User: Which surface of the target does the binder cover? The target is a DUF1214 domain-containing protein from an unclassified Pseudomonas, possibly just one domain of it, and the binder is a 64-residue minibinder.

Target sequence: MAWRYIYANDPVEAVYPMALHDAQGQLLDGSNTYRLHFAAGQLPPVDAFWSLTLYDGKTQLLVANPLSRYALGDRSPDLHYDTDGGLTLTLAKTAPTQTPQSNWLPTPEGPFNLLLRLYLPQQWALDGSYQLPTIEAVNGEG

Starting binder: SAADQLIMYFMMYRKGRISREQAKERIKAVVRKHGPQIAAVLAELKEDEQKDFLSIMAEVLAEQ

The predicted pose of the binder on its target:
Amino acid sequence: MAWRYIYANDPVEAVYPMALHDAQGQLLDGSNTYRLHFAAGQLPPVDAFWSLTLYDGKTQLLVANPLSRYALGDRSPDLHYDTDGGLTLTLAKTAPTQTPQSNWLPTPEGPFNLLLRLYLPQQWALDGSYQLPTIEAVNGEG
Amino acid sequence: SAADQLIMYFMMYRKGRISREQAKERIKAVVRKHGPQIAAVLAELKEDEQKDFLSIMAEVLAEQ
Repeated sequence: MAWRYIYANDPVEAVYPMALHDAQGQLLDGSNTYRLHFAAGQLPPVDAFWSLTLYDGKTQLLVANPLSRYALGDRSPDLHYDTDGGLTLTLAKTAPTQTPQSNWLPTPEGPFNLLLRLYLPQQWALDGSYQLPTIEAVNGEG
Repeated sequence: SAADQLIMYFMMYRKGRISREQAKERIKAVVRKHGPQIAAVLAELKEDEQKDFLSIMAEVLAEQ
């Protein structure tokens, strides 16, 4: 399982899935490019908003990058959704050539972690019914 | 994080799940334990939400 849940002091009010590994169980590392994919109908189920933040795995700080982009979420401008209503994000240290830059979240050279924040999660995010996005390492253009 | 808790309580109020006074009391408890986290919270909020949050926070800080 690529994701782990982080719970606040009030266990049902805040659920923050964290990813350290890809779908194959390998640590997330900027030596690879990744596709993070929300299946159709599986965007994070929230009444407020959601946000995916990327942290340097060594320092646990935000990763400096040319875009000053540290997170992507449903409030991000110009996200390109898949034709079926899903959403694919590219995690890469350099700008992608085949996927929209608006969907690119820059990684460091080395290890990194992802934190998916759900603000006011709906019930099925809390009861385990929600299917978290898959994270697949890809070669080149993906 | 403490900022995430503040955002959750504030948005519960904005979405009508709790009253402004209920949000203020929960925010006060977080602020007492962890500090006000203002910059981190504002980074996630829209302009009209920022004004409303700052109004609540001003009351919280005055009552500490």

Model: The site spans target strands carrying Y16, A48, F49, S51, R117 and Y119, loops carrying N9, D10, D47, R75, L120 and P121, and V12 in a helix. All structures and outcomes here are computed, not measured.

User: What does E to M at position 44, in the binder's third helix, do?

Model: The starting design has no reliable pose, so E44 has no contacts to describe. The variant ranks better and becomes the best design so far. M44 lies against target F49 and Y119, and its backbone hydrogen-bonds to target R75. A flexible, nonpolar chain probably suits those rings better than a charged one.

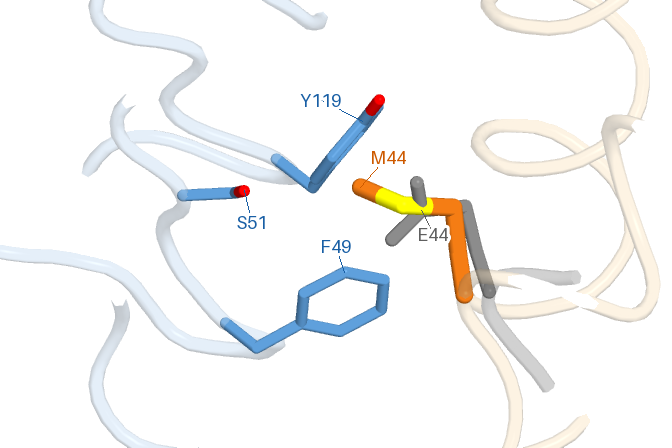
E to M at position 44 near target F49, S51 and Y119, with the old side chain gray, the new one orange and target residues blue. In every panel, a dashed line is a polar contact in that particular model; the text follows the consensus of the predictions, so the two can differ.

User: And D to E at position 4, in the first helix?

Model: D4 contacts target Y16 and Y119, hydrogen-bonds to Y119 and forms a salt bridge with target R117. The substitution is predicted to be strongly deleterious, leaving no dependable pose. The charge is unchanged, so the extra methylene may push the carboxylate out of register with its partners.

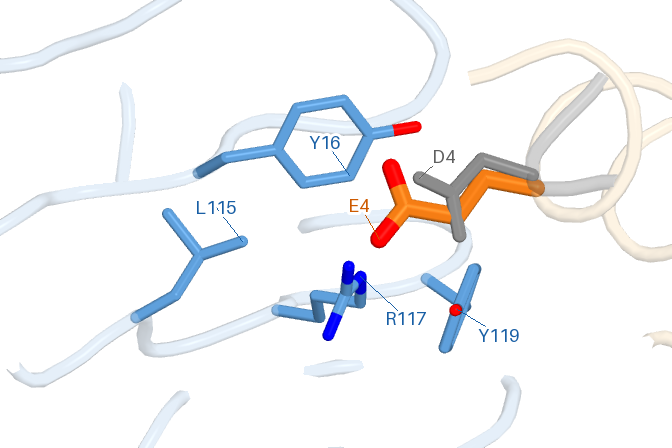
D to E at position 4, overlaid on the earlier pose, with target Y16, L115, R117 and Y119.

User: What about D to T at position 4?

Model: This replaces the same partner of target Y16, R117 and Y119. The variant ranks far worse, again without a settled pose. Threonine is short but cannot form a salt bridge, so both length and charge seem to matter.

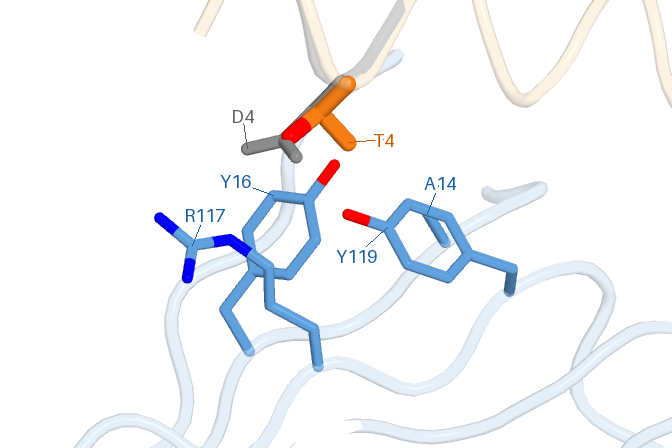
D to T at position 4, overlaid on the earlier pose, with target A14, Y16, R117 and Y119.

User: How does E to I at position 49, in the fourth helix, fare?

Model: Binder E49 forms a salt bridge with target R75. By the model, the variant is much less likely to bind, and its placement becomes uncertain. Isoleucine offers the arginine no countercharge, a plausible cause.

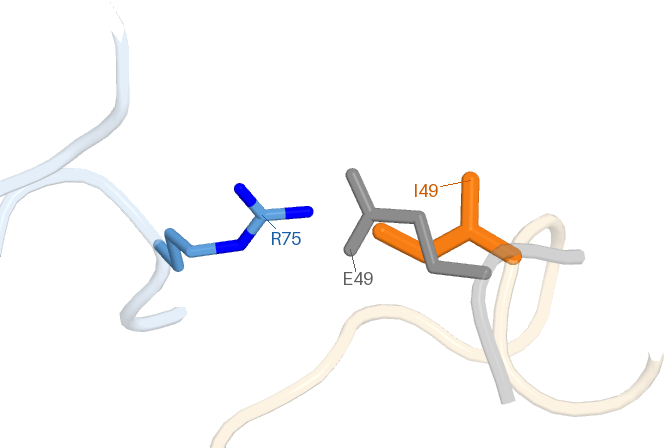
E to I at position 49, with target R75.

User: Back in the first helix, what about K to E at position 15?

Model: K15 rests on target A48 and L120. The predicted effect is negative. E15 keeps only the L120 contact, and its charge may be unwelcome near target D47.

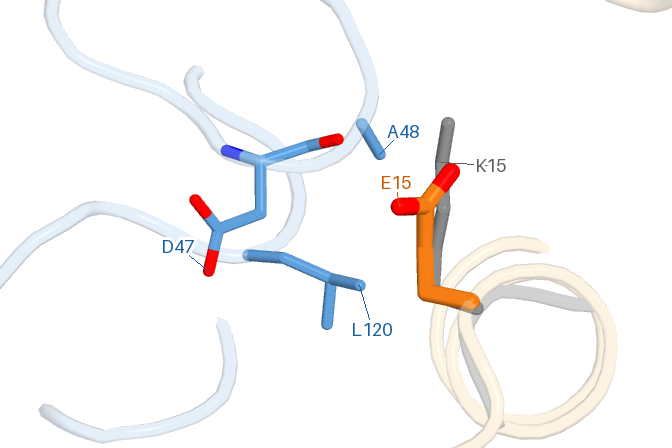
K to E at position 15, with target D47, A48 and L120.

User: And M to R at position 8, in that helix?

Model: M8 only grazes target E13, A14 and L120. The substitution is predicted to be beneficial and is carried forward. R8 lies against target E13 and forms a salt bridge with it, so the gain may come from turning a loose contact into a charge pair.

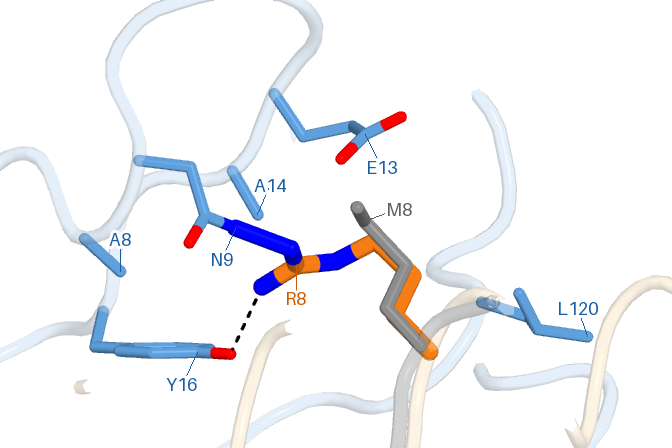
M to R at position 8, with target A8, N9, E13, A14, Y16 and L120.

User: What about I to V at position 7 together with Y to L at position 9?

Model: I7 sits on target F49 and Y119, while Y9 brushes target P11. The pair ranks far worse. V7 retains both partners, but L9 has no lasting contact. Binder K15 also loses target A48, and M44 loses target Y119. The smaller side chains may shift the binder's seating, though neither can be blamed alone.

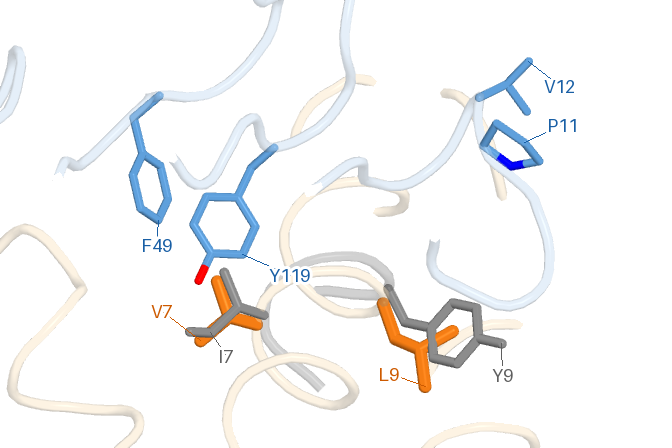
I to V at position 7 and Y to L at position 9, with target P11, V12, F49 and Y119.

User: What does L to F at position 45, in a loop, do?

Model: L45 just skims target R75. The substitution is predicted to be neutral and is not kept. F45 reaches target F49 while binder M44 loses target Y119, so one contact may simply offset the other.

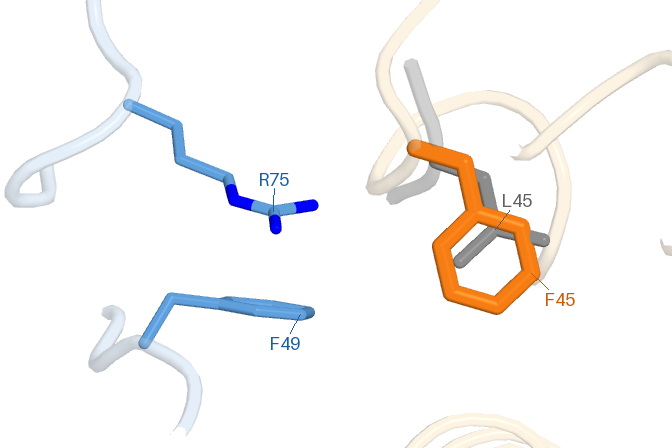
L to F at position 45, with target F49 and R75.

User: And R to V at position 17, also in a loop?

Model: R17 forms a salt bridge with target D47 and leans on target L120. The variant is less likely to bind, by the model. V17 makes no persistent contact, presumably lacking both the reach and the charge.

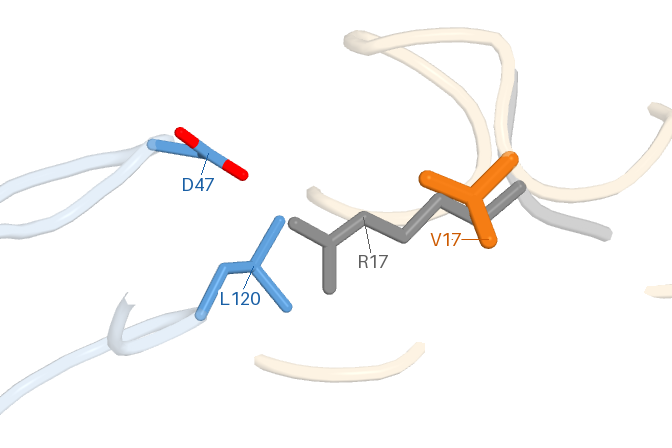
R to V at position 17, with target D47 and L120.

User: How about M to F at position 12, in the first helix?

Model: M12 has only glancing contact with target L120. The predicted effect is strongly negative. Yet F12 packs against target V12 and L120, so the contacts do not explain the drop.

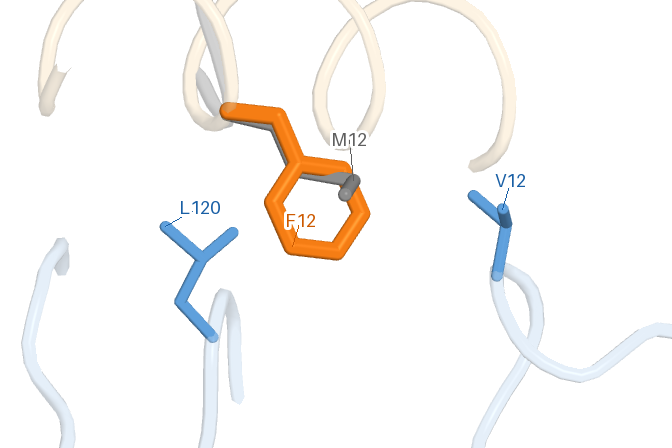
M to F at position 12, with target V12 and L120.

User: What about S to A at position 1?

Model: S1, at the binder's tip, has no consistent target contact. The variant ranks about the same and is set aside. A1 has none either, which probably explains the lack of effect.

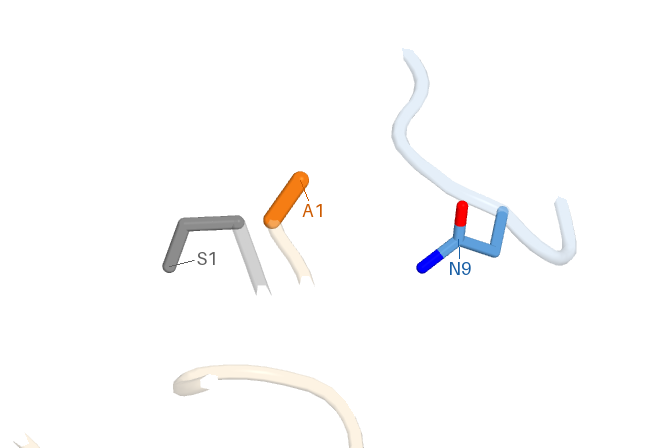
S to A at position 1, with target N9.

User: And Q to Y at position 5, in the first helix?

Model: Q5 holds no stable contact with the target at this stage. The predicted effect is neutral, so Q5 stays. Y5 lies against target N9 and D10, hydrogen-bonding to both backbones and to the N9 side chain. However, binder R8 loses its packing and salt bridge with target E13, which may cancel the gain.

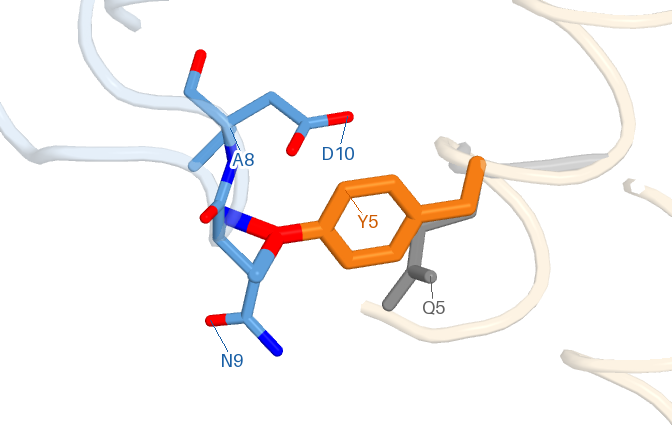
Q to Y at position 5, with target A8, N9 and D10.

User: What happens with D to F at position 4 plus I to M at position 7?

Model: D4 contacts target Y16 and bonds with R117 and Y119, while I7 rests on target F49 and Y119. The variant ranks far worse and has no trustworthy pose. Losing the aspartate could suffice, judging by the other position 4 variants, so M7 cannot be assessed.

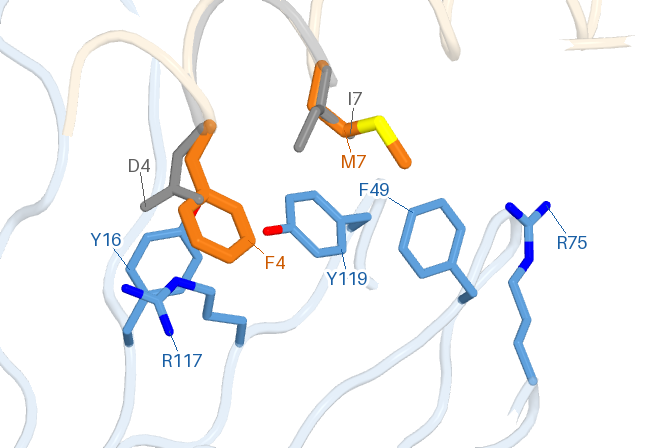
D to F at position 4 and I to M at position 7, overlaid on the earlier pose, with target Y16, F49, R75, R117 and Y119.

User: And R to T at position 8 with K to Y at position 46, in a loop?

Model: R8 has its salt bridge with target E13, and K46 lies against target R75, putting two positive charges close together. The variant is more likely to bind, by the model, and becomes the best design so far. T8 lightly touches target V12, Y16, Y119 and L120, while Y46 packs against R75. Relief of repulsion is a plausible reason, but the pair shares the credit. The E13 salt bridge appears dispensable here.

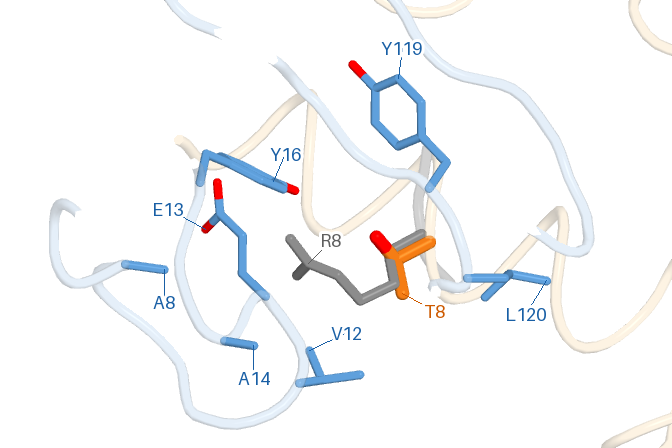
R to T at position 8, with target A8, V12, E13, A14, Y16, Y119 and L120.

User: What does M to L at position 11, in the first helix, do?

Model: M11 nestles against target A48, F49 and L120. The substitution is predicted to be deleterious. L11 keeps those partners and adds target Y119, but binder I7 loses target F49. The branched chain may disturb its neighbour's fit.

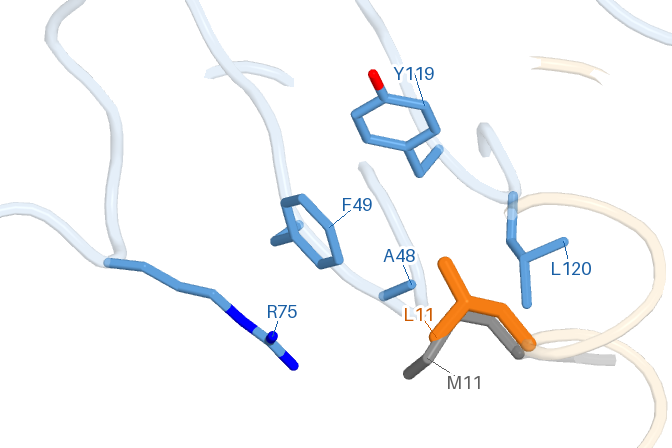
M to L at position 11, with target A48, F49, R75, Y119 and L120.

User: How about Y to F at position 46?

Model: Y46 rests against target R75. The ranking is essentially unchanged, and Y46 stays. F46 makes the same contact, suggesting the hydroxyl adds little.

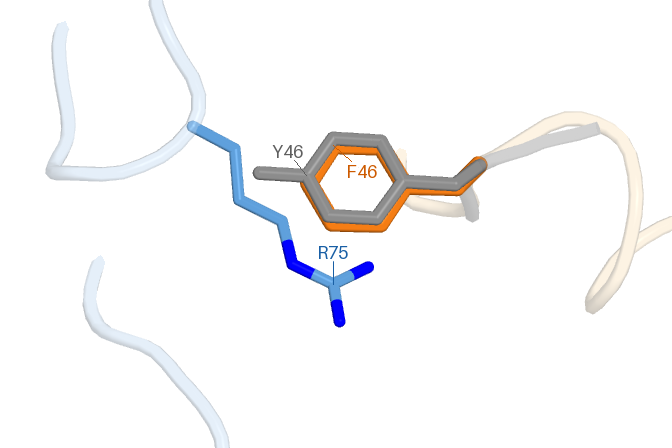
Y to F at position 46, with target R75.

User: And S to T at position 1 with Y to K at position 46?

Model: S1 has no regular partner, and Y46 lies on target R75. The predicted effect is strongly negative. T1 grazes target A8, while K46 again presses a positive charge against R75. Repulsion is the likelier cause, since alanine at position 1 is neutral, but threonine there is not tested alone.

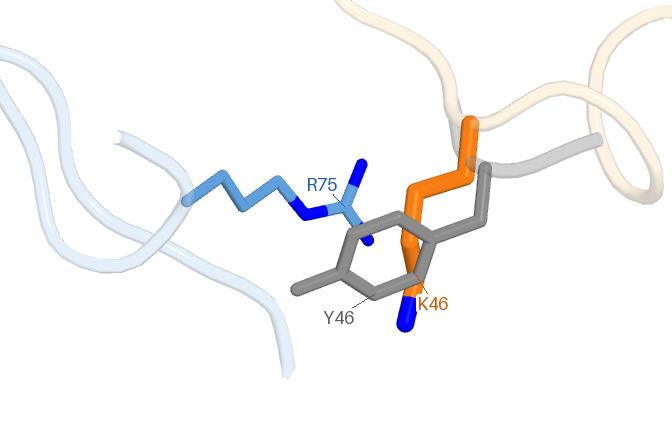
Y to K at position 46, with target R75.

User: What about E to L at position 49?

Model: Binder E49 still forms its salt bridge with target R75. The variant ranks far worse, with no reliable pose. Leucine fares like isoleucine, which points to the lost carboxylate more than to side-chain shape.

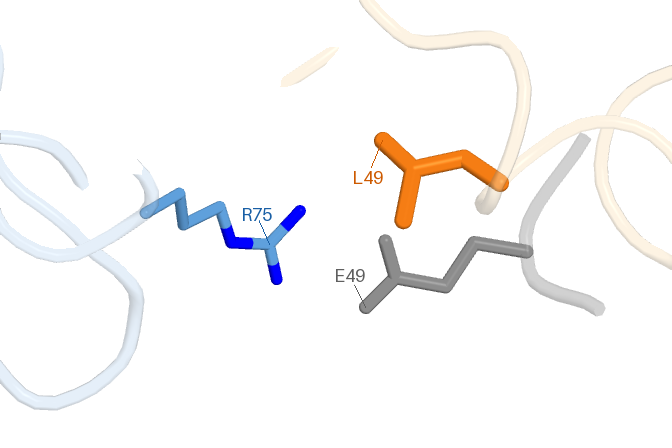
E to L at position 49, overlaid on the earlier pose, with target R75.

User: Which design comes out best overall?

Model: It carries E to M at position 44, M to T at position 8 by way of R, and K to Y at position 46. It ranks far better than the start and has a confidently predicted interface.

Final binder: SAADQLITYFMMYRKGRISREQAKERIKAVVRKHGPQIAAVLAMLYEDEQKDFLSIMAEVLAEQ

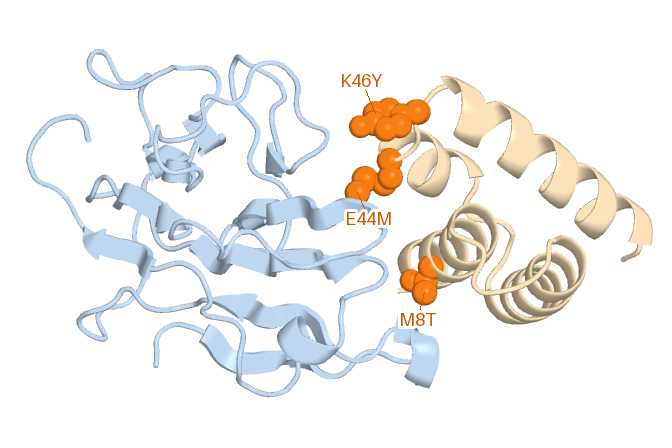
The whole final complex, with the target pale blue, the binder pale orange and side chains that differ from the start as orange spheres.

User: So what does this target want from a binder?

Model: The predictions favor a nonpolar centre ringed by matched charges. Binder I7, M11 and M44 cover the patch formed by target A48, F49, Y119 and L120, with methionine preferred over leucine at position 11 and over glutamate at 44.

Around that centre, they favor aspartate at position 4 for target R117 and Y119, glutamate at 49 for target R75, and K15 and R17 near target D47. An aromatic ring at position 46 appears to suit R75, and threonine serves at position 8 alongside it, though each is supported mainly by paired substitutions.

They disfavor replacing D4, even with glutamate, nonpolar residues at 17 or 49, an acid at 15, phenylalanine at 12, shrinking positions 7 and 9 together, and probably lysine at 46. Added contacts alone do not ensure better predicted binding, especially when a neighbouring residue loses its own.